# Fitting a helical minibinder to an acidic sheet on a Maribacter DUF4249 protein

The target, a DUF4249 family protein from Maribacter, presents strands and loops where aspartates and glutamates sit among hydroxyl, aromatic and aliphatic side chains. Burying such a surface strips water from its polar groups, so a binder has to supply replacement partners while fitting the greasy patches between them.

Target sequence: MKKIYLLFLVPFLFSFQCEDEIDPLYSSEFYIQNNSSIQLIWLNVDMEEIPIESMSDQFIGVSTDKDFLVPPSKTLAFNAITLYKKERSGDLTMVYLQRPIEDNLWSFDKLSQYEGIYQLIITNASLAP

Starting binder, 89 residues: QLSEEKKEARKKFRPYLRKAIKELRKYQKNDDEDALNAAKDIFKEMVDKFAKSKKDEKHLLRKFKAYYRELSGGNDEIFKKFLKKYKKQ

This is the structural model for those sequences.
């Protein structure tokens, strides 16, 4: 057994470790709750316009980690929250911006040891005039 | 806080979502066409049991895509193959 066999074994062991990290992993889900009186349009990371009806919520991303529940300020799922209203013309007018992401603006609900939900609650008072 | 109803619904479909993701990752790793079909079938069963509308199905698809992207390092090509297979049924 030579030095090359030992080097080959090390990469193989890392591959097994990566597969085991799928379960259990800490999982944070991120939502926007539209508690305003209007339909909001969320522009996601793929530049899709996603409607969020009044009094409904919208899943906006997920982060996993082996050691902790990832907060909104550390997720790679988004780096800002941008919400629009759609004018009668079809034009989008920005009515909310969070950049940078601030964890203290989100509510947190820990569902289990490995599962948490962060929710950004938008009311009429949150929106630009 | 998330309502108790939403928490309970999440508990019911999460095992299906986790299992479908595991099969799709197996397909990604091994090019195992049976794993691709299994992921499709598991996700369809989850939708059949828990989605009350096309809007619900769309939300579950977005959640599945987000989880798969997170766990696969952003492999959108594999997810597109899943969608093609899923939409054909």

Structures here were predicted and outcomes computed from their interfaces, with nothing measured. A script chose the binder mutations, applying each set to the incumbent, the best design so far.

## 1. Gln1Ser and Glu70Ile

Gln1, in the N-terminal loop, touched target Asp109, while Glu70 in helix 3 hydrogen-bonded to the backbone and side chain of target Thr64. Predicted affinity was lower. Ser1 only grazed the surface, and Ile70 lay against target Val62 and Ser63 without those bonds. Their loss is a plausible cause, though neither mutation was isolated.

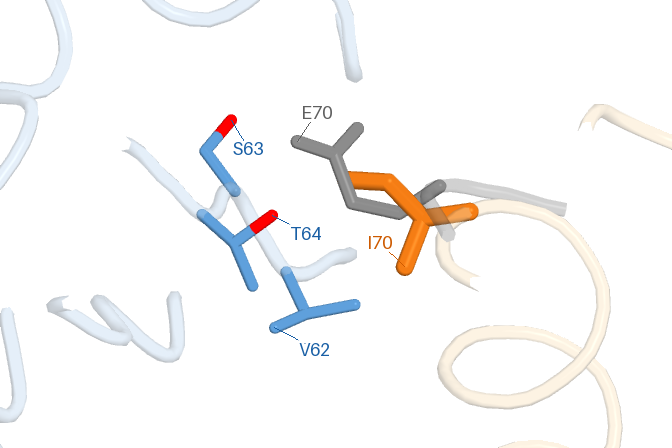
Glu70Ile near target Val62, Ser63 and Thr64, with the old side chain gray, the new one orange and target residues blue. The close-ups each come from a single predicted structure, whose polar contacts are dashed; the text counts only contacts that most of the models share.

## 2. Lys7Tyr

Lys7 in helix 1 paired with target Asp109 and touched target Leu111. Predicted affinity hardly moved. Tyrosine kept only the Leu111 contact, suggesting that the salt bridge was dispensable here.

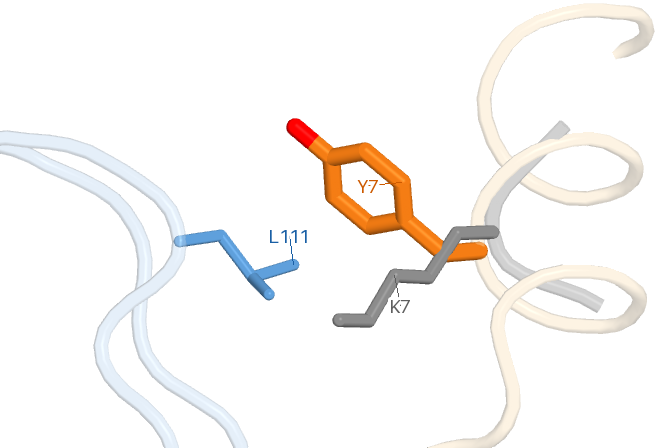
Lys7Tyr beside target Leu111, with the old binder overlaid on the new pose.

## 3. Lys6Ile and Arg10Tyr

In helix 1, Lys6 formed a salt bridge with target Asp57, and Arg10 with target Glu29 and Glu115. The pair left predicted affinity about level. The binder repositioned, with Ile6 against target Tyr31 and Ile117, and Tyr10 touching target Leu111 and hydrogen-bonding to Glu115. New packing may have offset the lost charges.

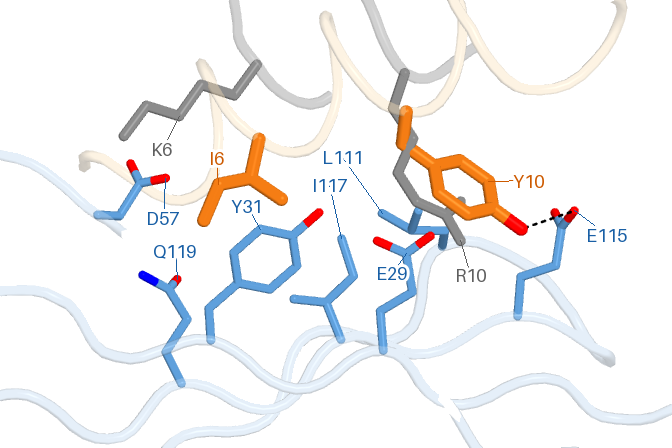
Lys6Ile and Arg10Tyr among target Glu29, Tyr31, Asp57, Leu111, Glu115 and Ile117.

## 4. Ala66Gly

Ala66 in helix 3 rested on target Phe59. Removing its methyl made little difference to predicted affinity. Glycine scarcely reached the ring, but binder His59 gained a hydrogen bond to the Phe59 backbone, perhaps compensating.

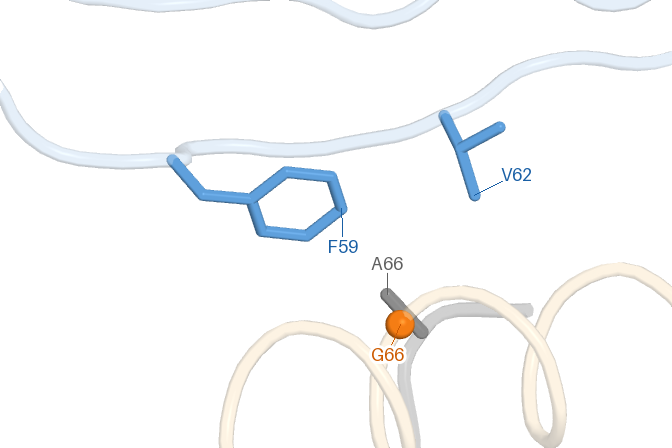
Ala66Gly beside target Phe59 and Val62.

## 5. Lys65Asn

Lys65 in helix 3 made a salt bridge to Asp46 in a target loop. This design had lower predicted affinity. Asparagine, shorter and neutral, found no lasting partner. The missing charge pair probably mattered, despite new bridges from helix 1.

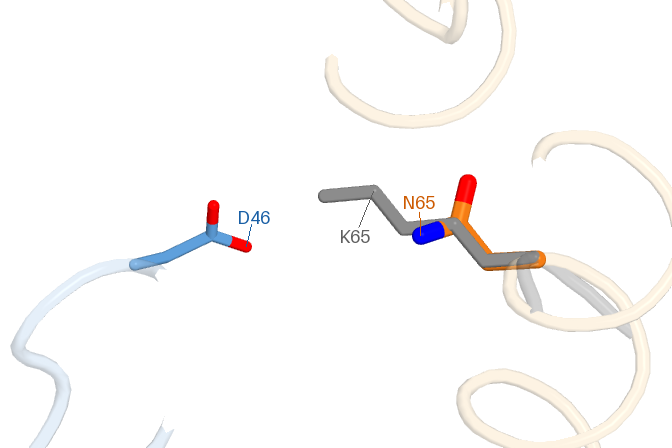
Lys65Asn near target Asp46.

## 6. Arg10Tyr and Arg25Lys

Arg10 bridged target Glu29 and Glu115, and Arg25, further along helix 1, touched target Ile22. Predicted affinity was essentially unchanged. Lys25 disengaged, while Tyr10 lay across both glutamates and target Leu111, apparently an adequate substitute for ion pairing.

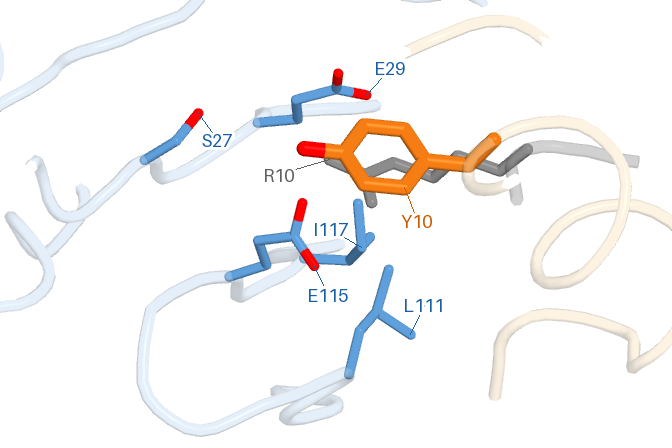
Arg10Tyr near target Glu29, Leu111 and Glu115.

## 7. Glu70His

Glu70 sat against target Ser63 and Thr64, hydrogen-bonding to the latter. With histidine, predicted affinity came out lower. The same contacts and bonds survived, so they don't explain the result. Glutamate's charge or shape may suit this spot better.

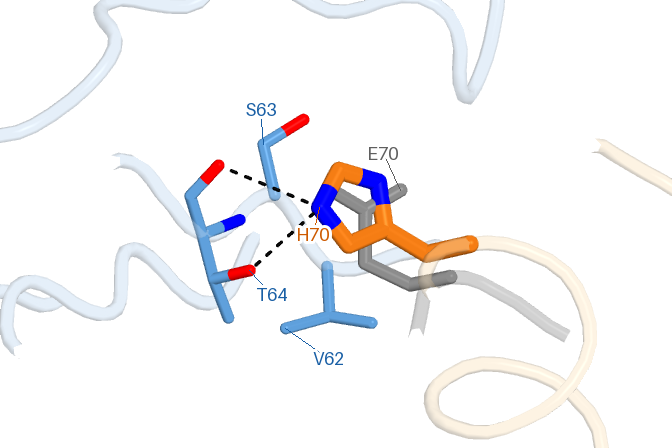
Glu70His beside target Val62, Ser63 and Thr64.

## 8. His59Lys

His59 in helix 3 only brushed target Gln58. Predicted affinity held steady. Lysine approached target Asp57 without forming a salt bridge, which may be why the added charge achieved little.

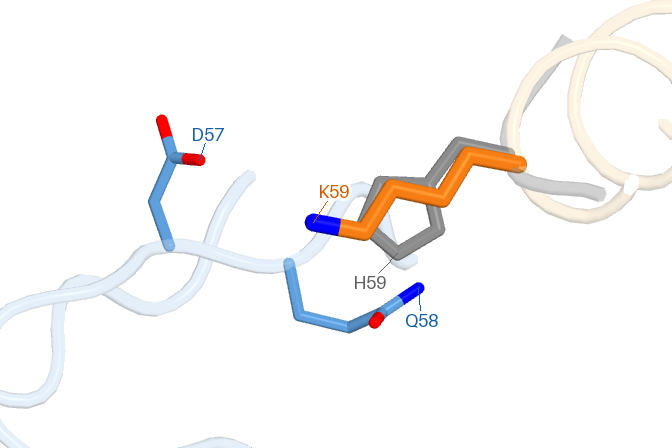
His59Lys near target Asp57 and Gln58.

## 9. Arg25His and Tyr67Phe

Arg25 touched target Ile22, while Tyr67 in helix 3 hydrogen-bonded to target Ser27 and Glu29 and leaned on target Val62. Together the mutations gave lower predicted affinity. His25 lost contact, and Phe67 stayed packed but had no hydroxyl for those bonds. Since design 6 tolerated losing the Arg25 contact, the hydroxyl is the likelier cause, though it was not tested alone.

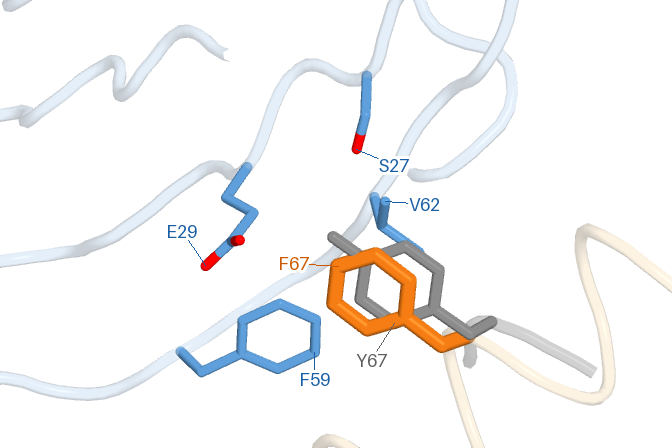
Tyr67Phe among target Ser27, Glu29, Phe59 and Val62.

## 10. His59Val and Lys65Asn

His59 skimmed target Gln58, and Lys65 paired with target Asp46. Predicted affinity fell below the incumbent's. Neither replacement engaged the target. Lys65Asn had already been unfavorable alone and could account for this, leaving valine's effect unknown.

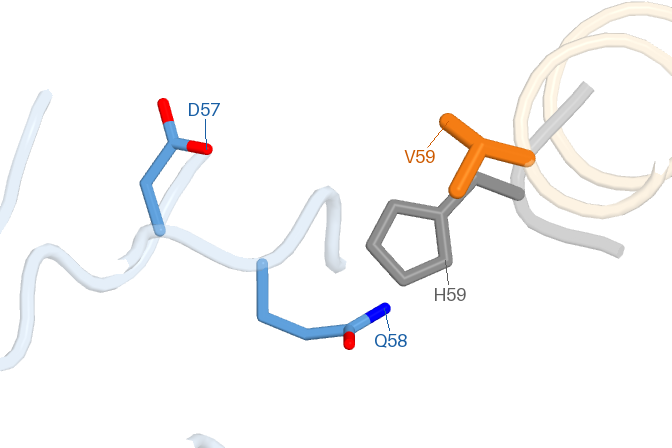
His59Val near target Asp57 and Gln58.

## 11. Arg10Lys and Lys29Arg

Arg10 paired with target Glu29 and Glu115, and binder Lys29 in helix 1 with target Glu19. There was no appreciable change in predicted affinity. Arg29 had no stable partner, while Lys10 switched to target Asp57, Tyr31 and Ile117. Position 10 seemed to have alternative partners within reach.

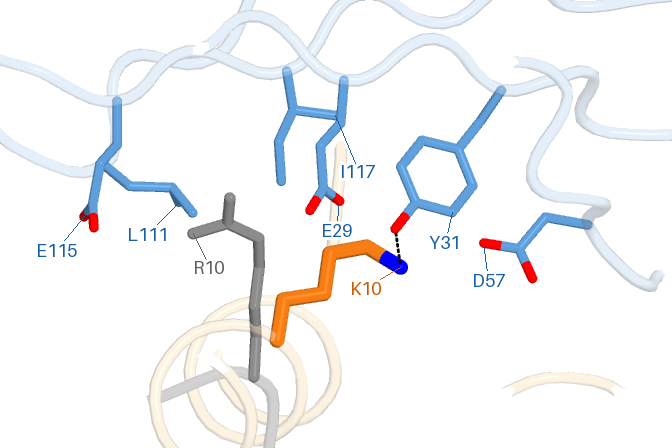
Arg10Lys among target Glu29, Tyr31, Asp57, Glu115 and Ile117.

## 12. Glu70Phe

Glu70 supplied two hydrogen bonds to target Thr64. Predicted affinity was far lower with phenylalanine. The ring covered target Val62, Ser63 and Thr64 but made neither bond, probably burying polar groups unpaired. Histidine's result suggests that charge or fit also counted.

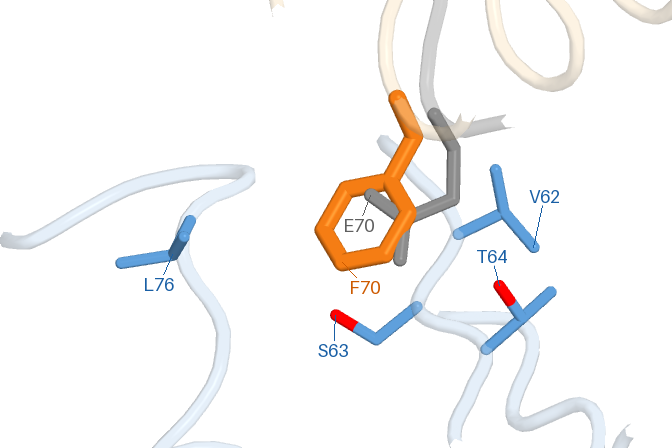
Glu70Phe beside target Val62, Ser63, Thr64 and Leu76.

## 13. Arg10His and Arg25Lys

Arg10 held its salt bridges to target Glu29 and Glu115, and Arg25 met target Ile22. The design roughly matched the incumbent in predicted affinity. Lys25 again disengaged, while His10 hydrogen-bonded to Glu29 and touched target Leu111, possibly replacing what arginine had offered.

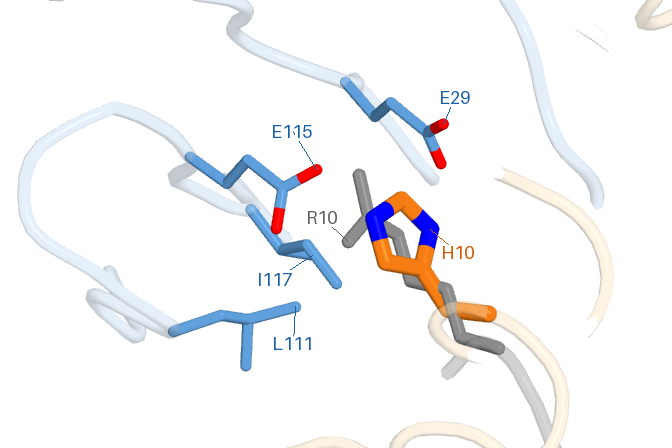
Arg10His near target Glu29, Leu111 and Glu115.

## 14. Arg18Lys and Ile21Val

Both sites lie in helix 1, where Arg18 grazed target Asp23 and Ile21 had no persistent target contact. Predicted affinity was higher, and this design became the incumbent. Neither new residue held a contact, so the interface offers no explanation, and the credit cannot be divided.

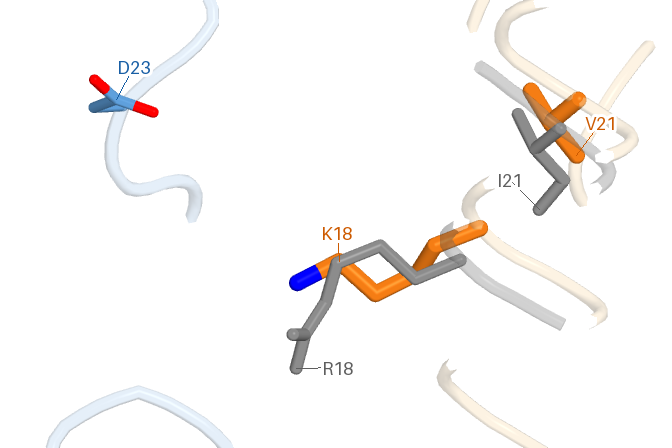
Arg18Lys and Ile21Val, with target Asp23.

## 15. Phe13Gln

Phe13 in helix 1 made no lasting contact with the target. Glutamine gave higher predicted affinity and was carried forward alongside Lys18 and Val21. Gln13 made no contact either, but the binder settled differently, and Arg10 traded target Glu29 for target Asp57 and Tyr31. The benefit was presumably indirect, perhaps through how helix 1 sat.

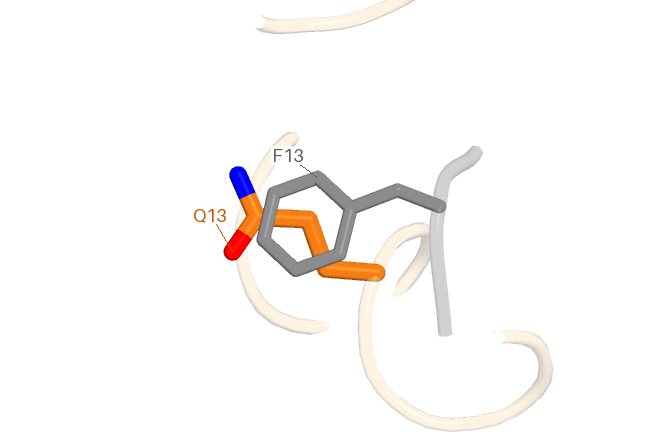
Phe13Gln, with no target residue close enough to draw.

## 16. Lys7Tyr and Arg69His

Lys7 contacted target Asp109 and Leu111, and Arg69 in helix 3 formed a salt bridge with target Asp46. Predicted affinity dropped far below the new incumbent's. Tyr7 kept only Leu111, and His69 lost contact. Lys7Tyr had been tolerated, albeit in the starting binder, so suspicion falls mainly on the broken Asp46 bridge.

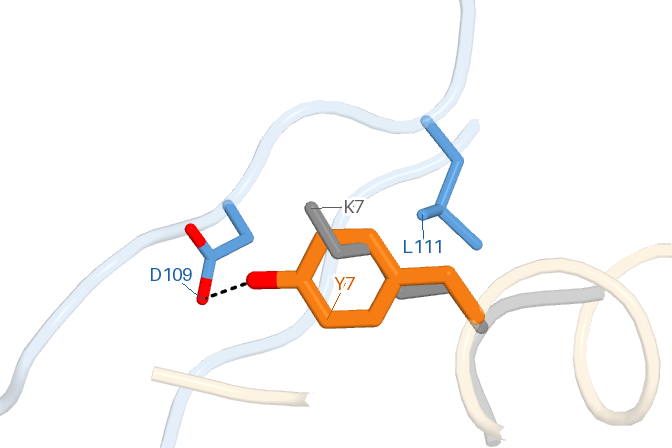
Lys7Tyr near target Asp109 and Leu111.

## 17. Gln1Ser and Arg14Phe

Gln1 now lightly touched target Gln119 and Ile121, while Arg14 in helix 1 bridged target Glu29 and Glu115. The result was lower predicted affinity. Ser1 made similar glancing contacts, and Phe14 lay against target Ser27 and Glu115 with no charge to offer. The lost bridges are the likelier cause, although serine may have contributed.

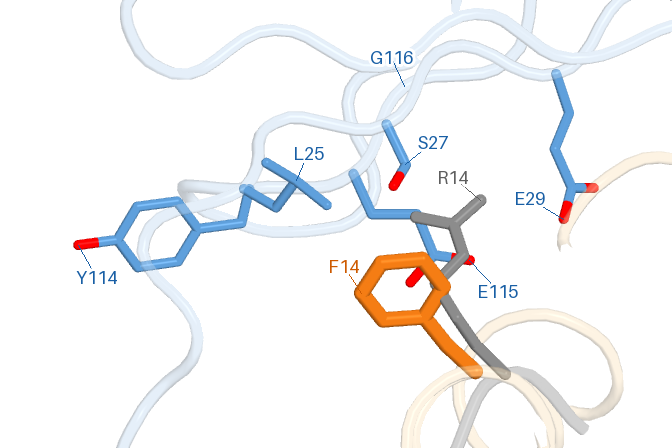
Arg14Phe among target Ser27, Glu29 and Glu115.

## 18. Arg10Glu and Lys11Arg

Arg10 paired with target Asp57 and contacted target Tyr31 and Ile117, while neighboring Lys11 skirted target Leu111 and Glu115. Predicted affinity was lower for this combination. Arg11 stayed peripheral, and Glu10 kept a hydrogen bond to Tyr31 but lost the bridge and sat near target Glu29. Repulsion would fit the earlier tolerance of neutral and positive residues there, though Glu10 was not isolated.

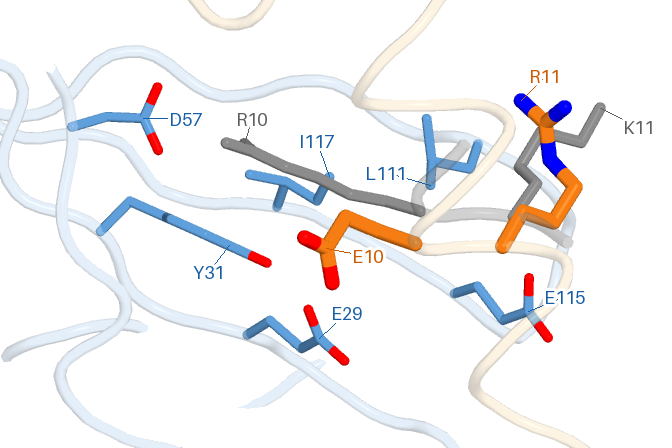
Arg10Glu and Lys11Arg near target Glu29, Tyr31, Asp57, Leu111 and Glu115.

## What this target wants from a binder

Design 15 was the best overall, carrying Phe13Gln, Arg18Lys and Ile21Val. Its predicted affinity was far higher than the starting binder's, and its interface was confidently modelled.

Final binder: QLSEEKKEARKKQRPYLKKAVKELRKYQKNDDEDALNAAKDIFKEMVDKFAKSKKDEKHLLRKFKAYYRELSGGNDEIFKKFLKKYKKQ

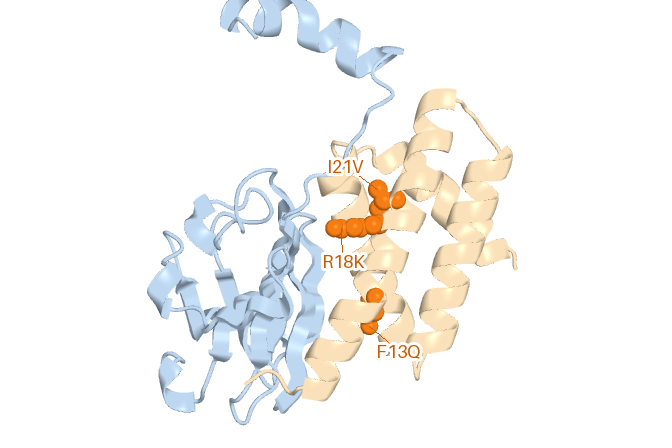
The final complex, with the target pale blue, the binder pale orange and side chains differing from the start as orange spheres.

On helix 3, the predictions favor long cations at 65 and 69 for target Asp46, tyrosine at 67 for target Glu29, and glutamate at 70 for target Thr64. The evidence is most direct at 65 and 70, which were mutated alone. Binder Arg62 and Lys63 also paired with target Glu48 and Glu29 in the final model, but were never varied.

On helix 1, they favor arginine at 14, facing target Glu29 and Glu115, while position 10 accepted cationic or aromatic side chains. Gln13, Lys18 and Val21 are worth keeping, although only Lys18 touched the target in the final model, through a hydrogen bond to Ser27.

The predictions argue against removing the cations around target Asp46, placing an acid at binder position 10, or swapping the polar groups at 14, 67 and 70 for purely hydrophobic ones.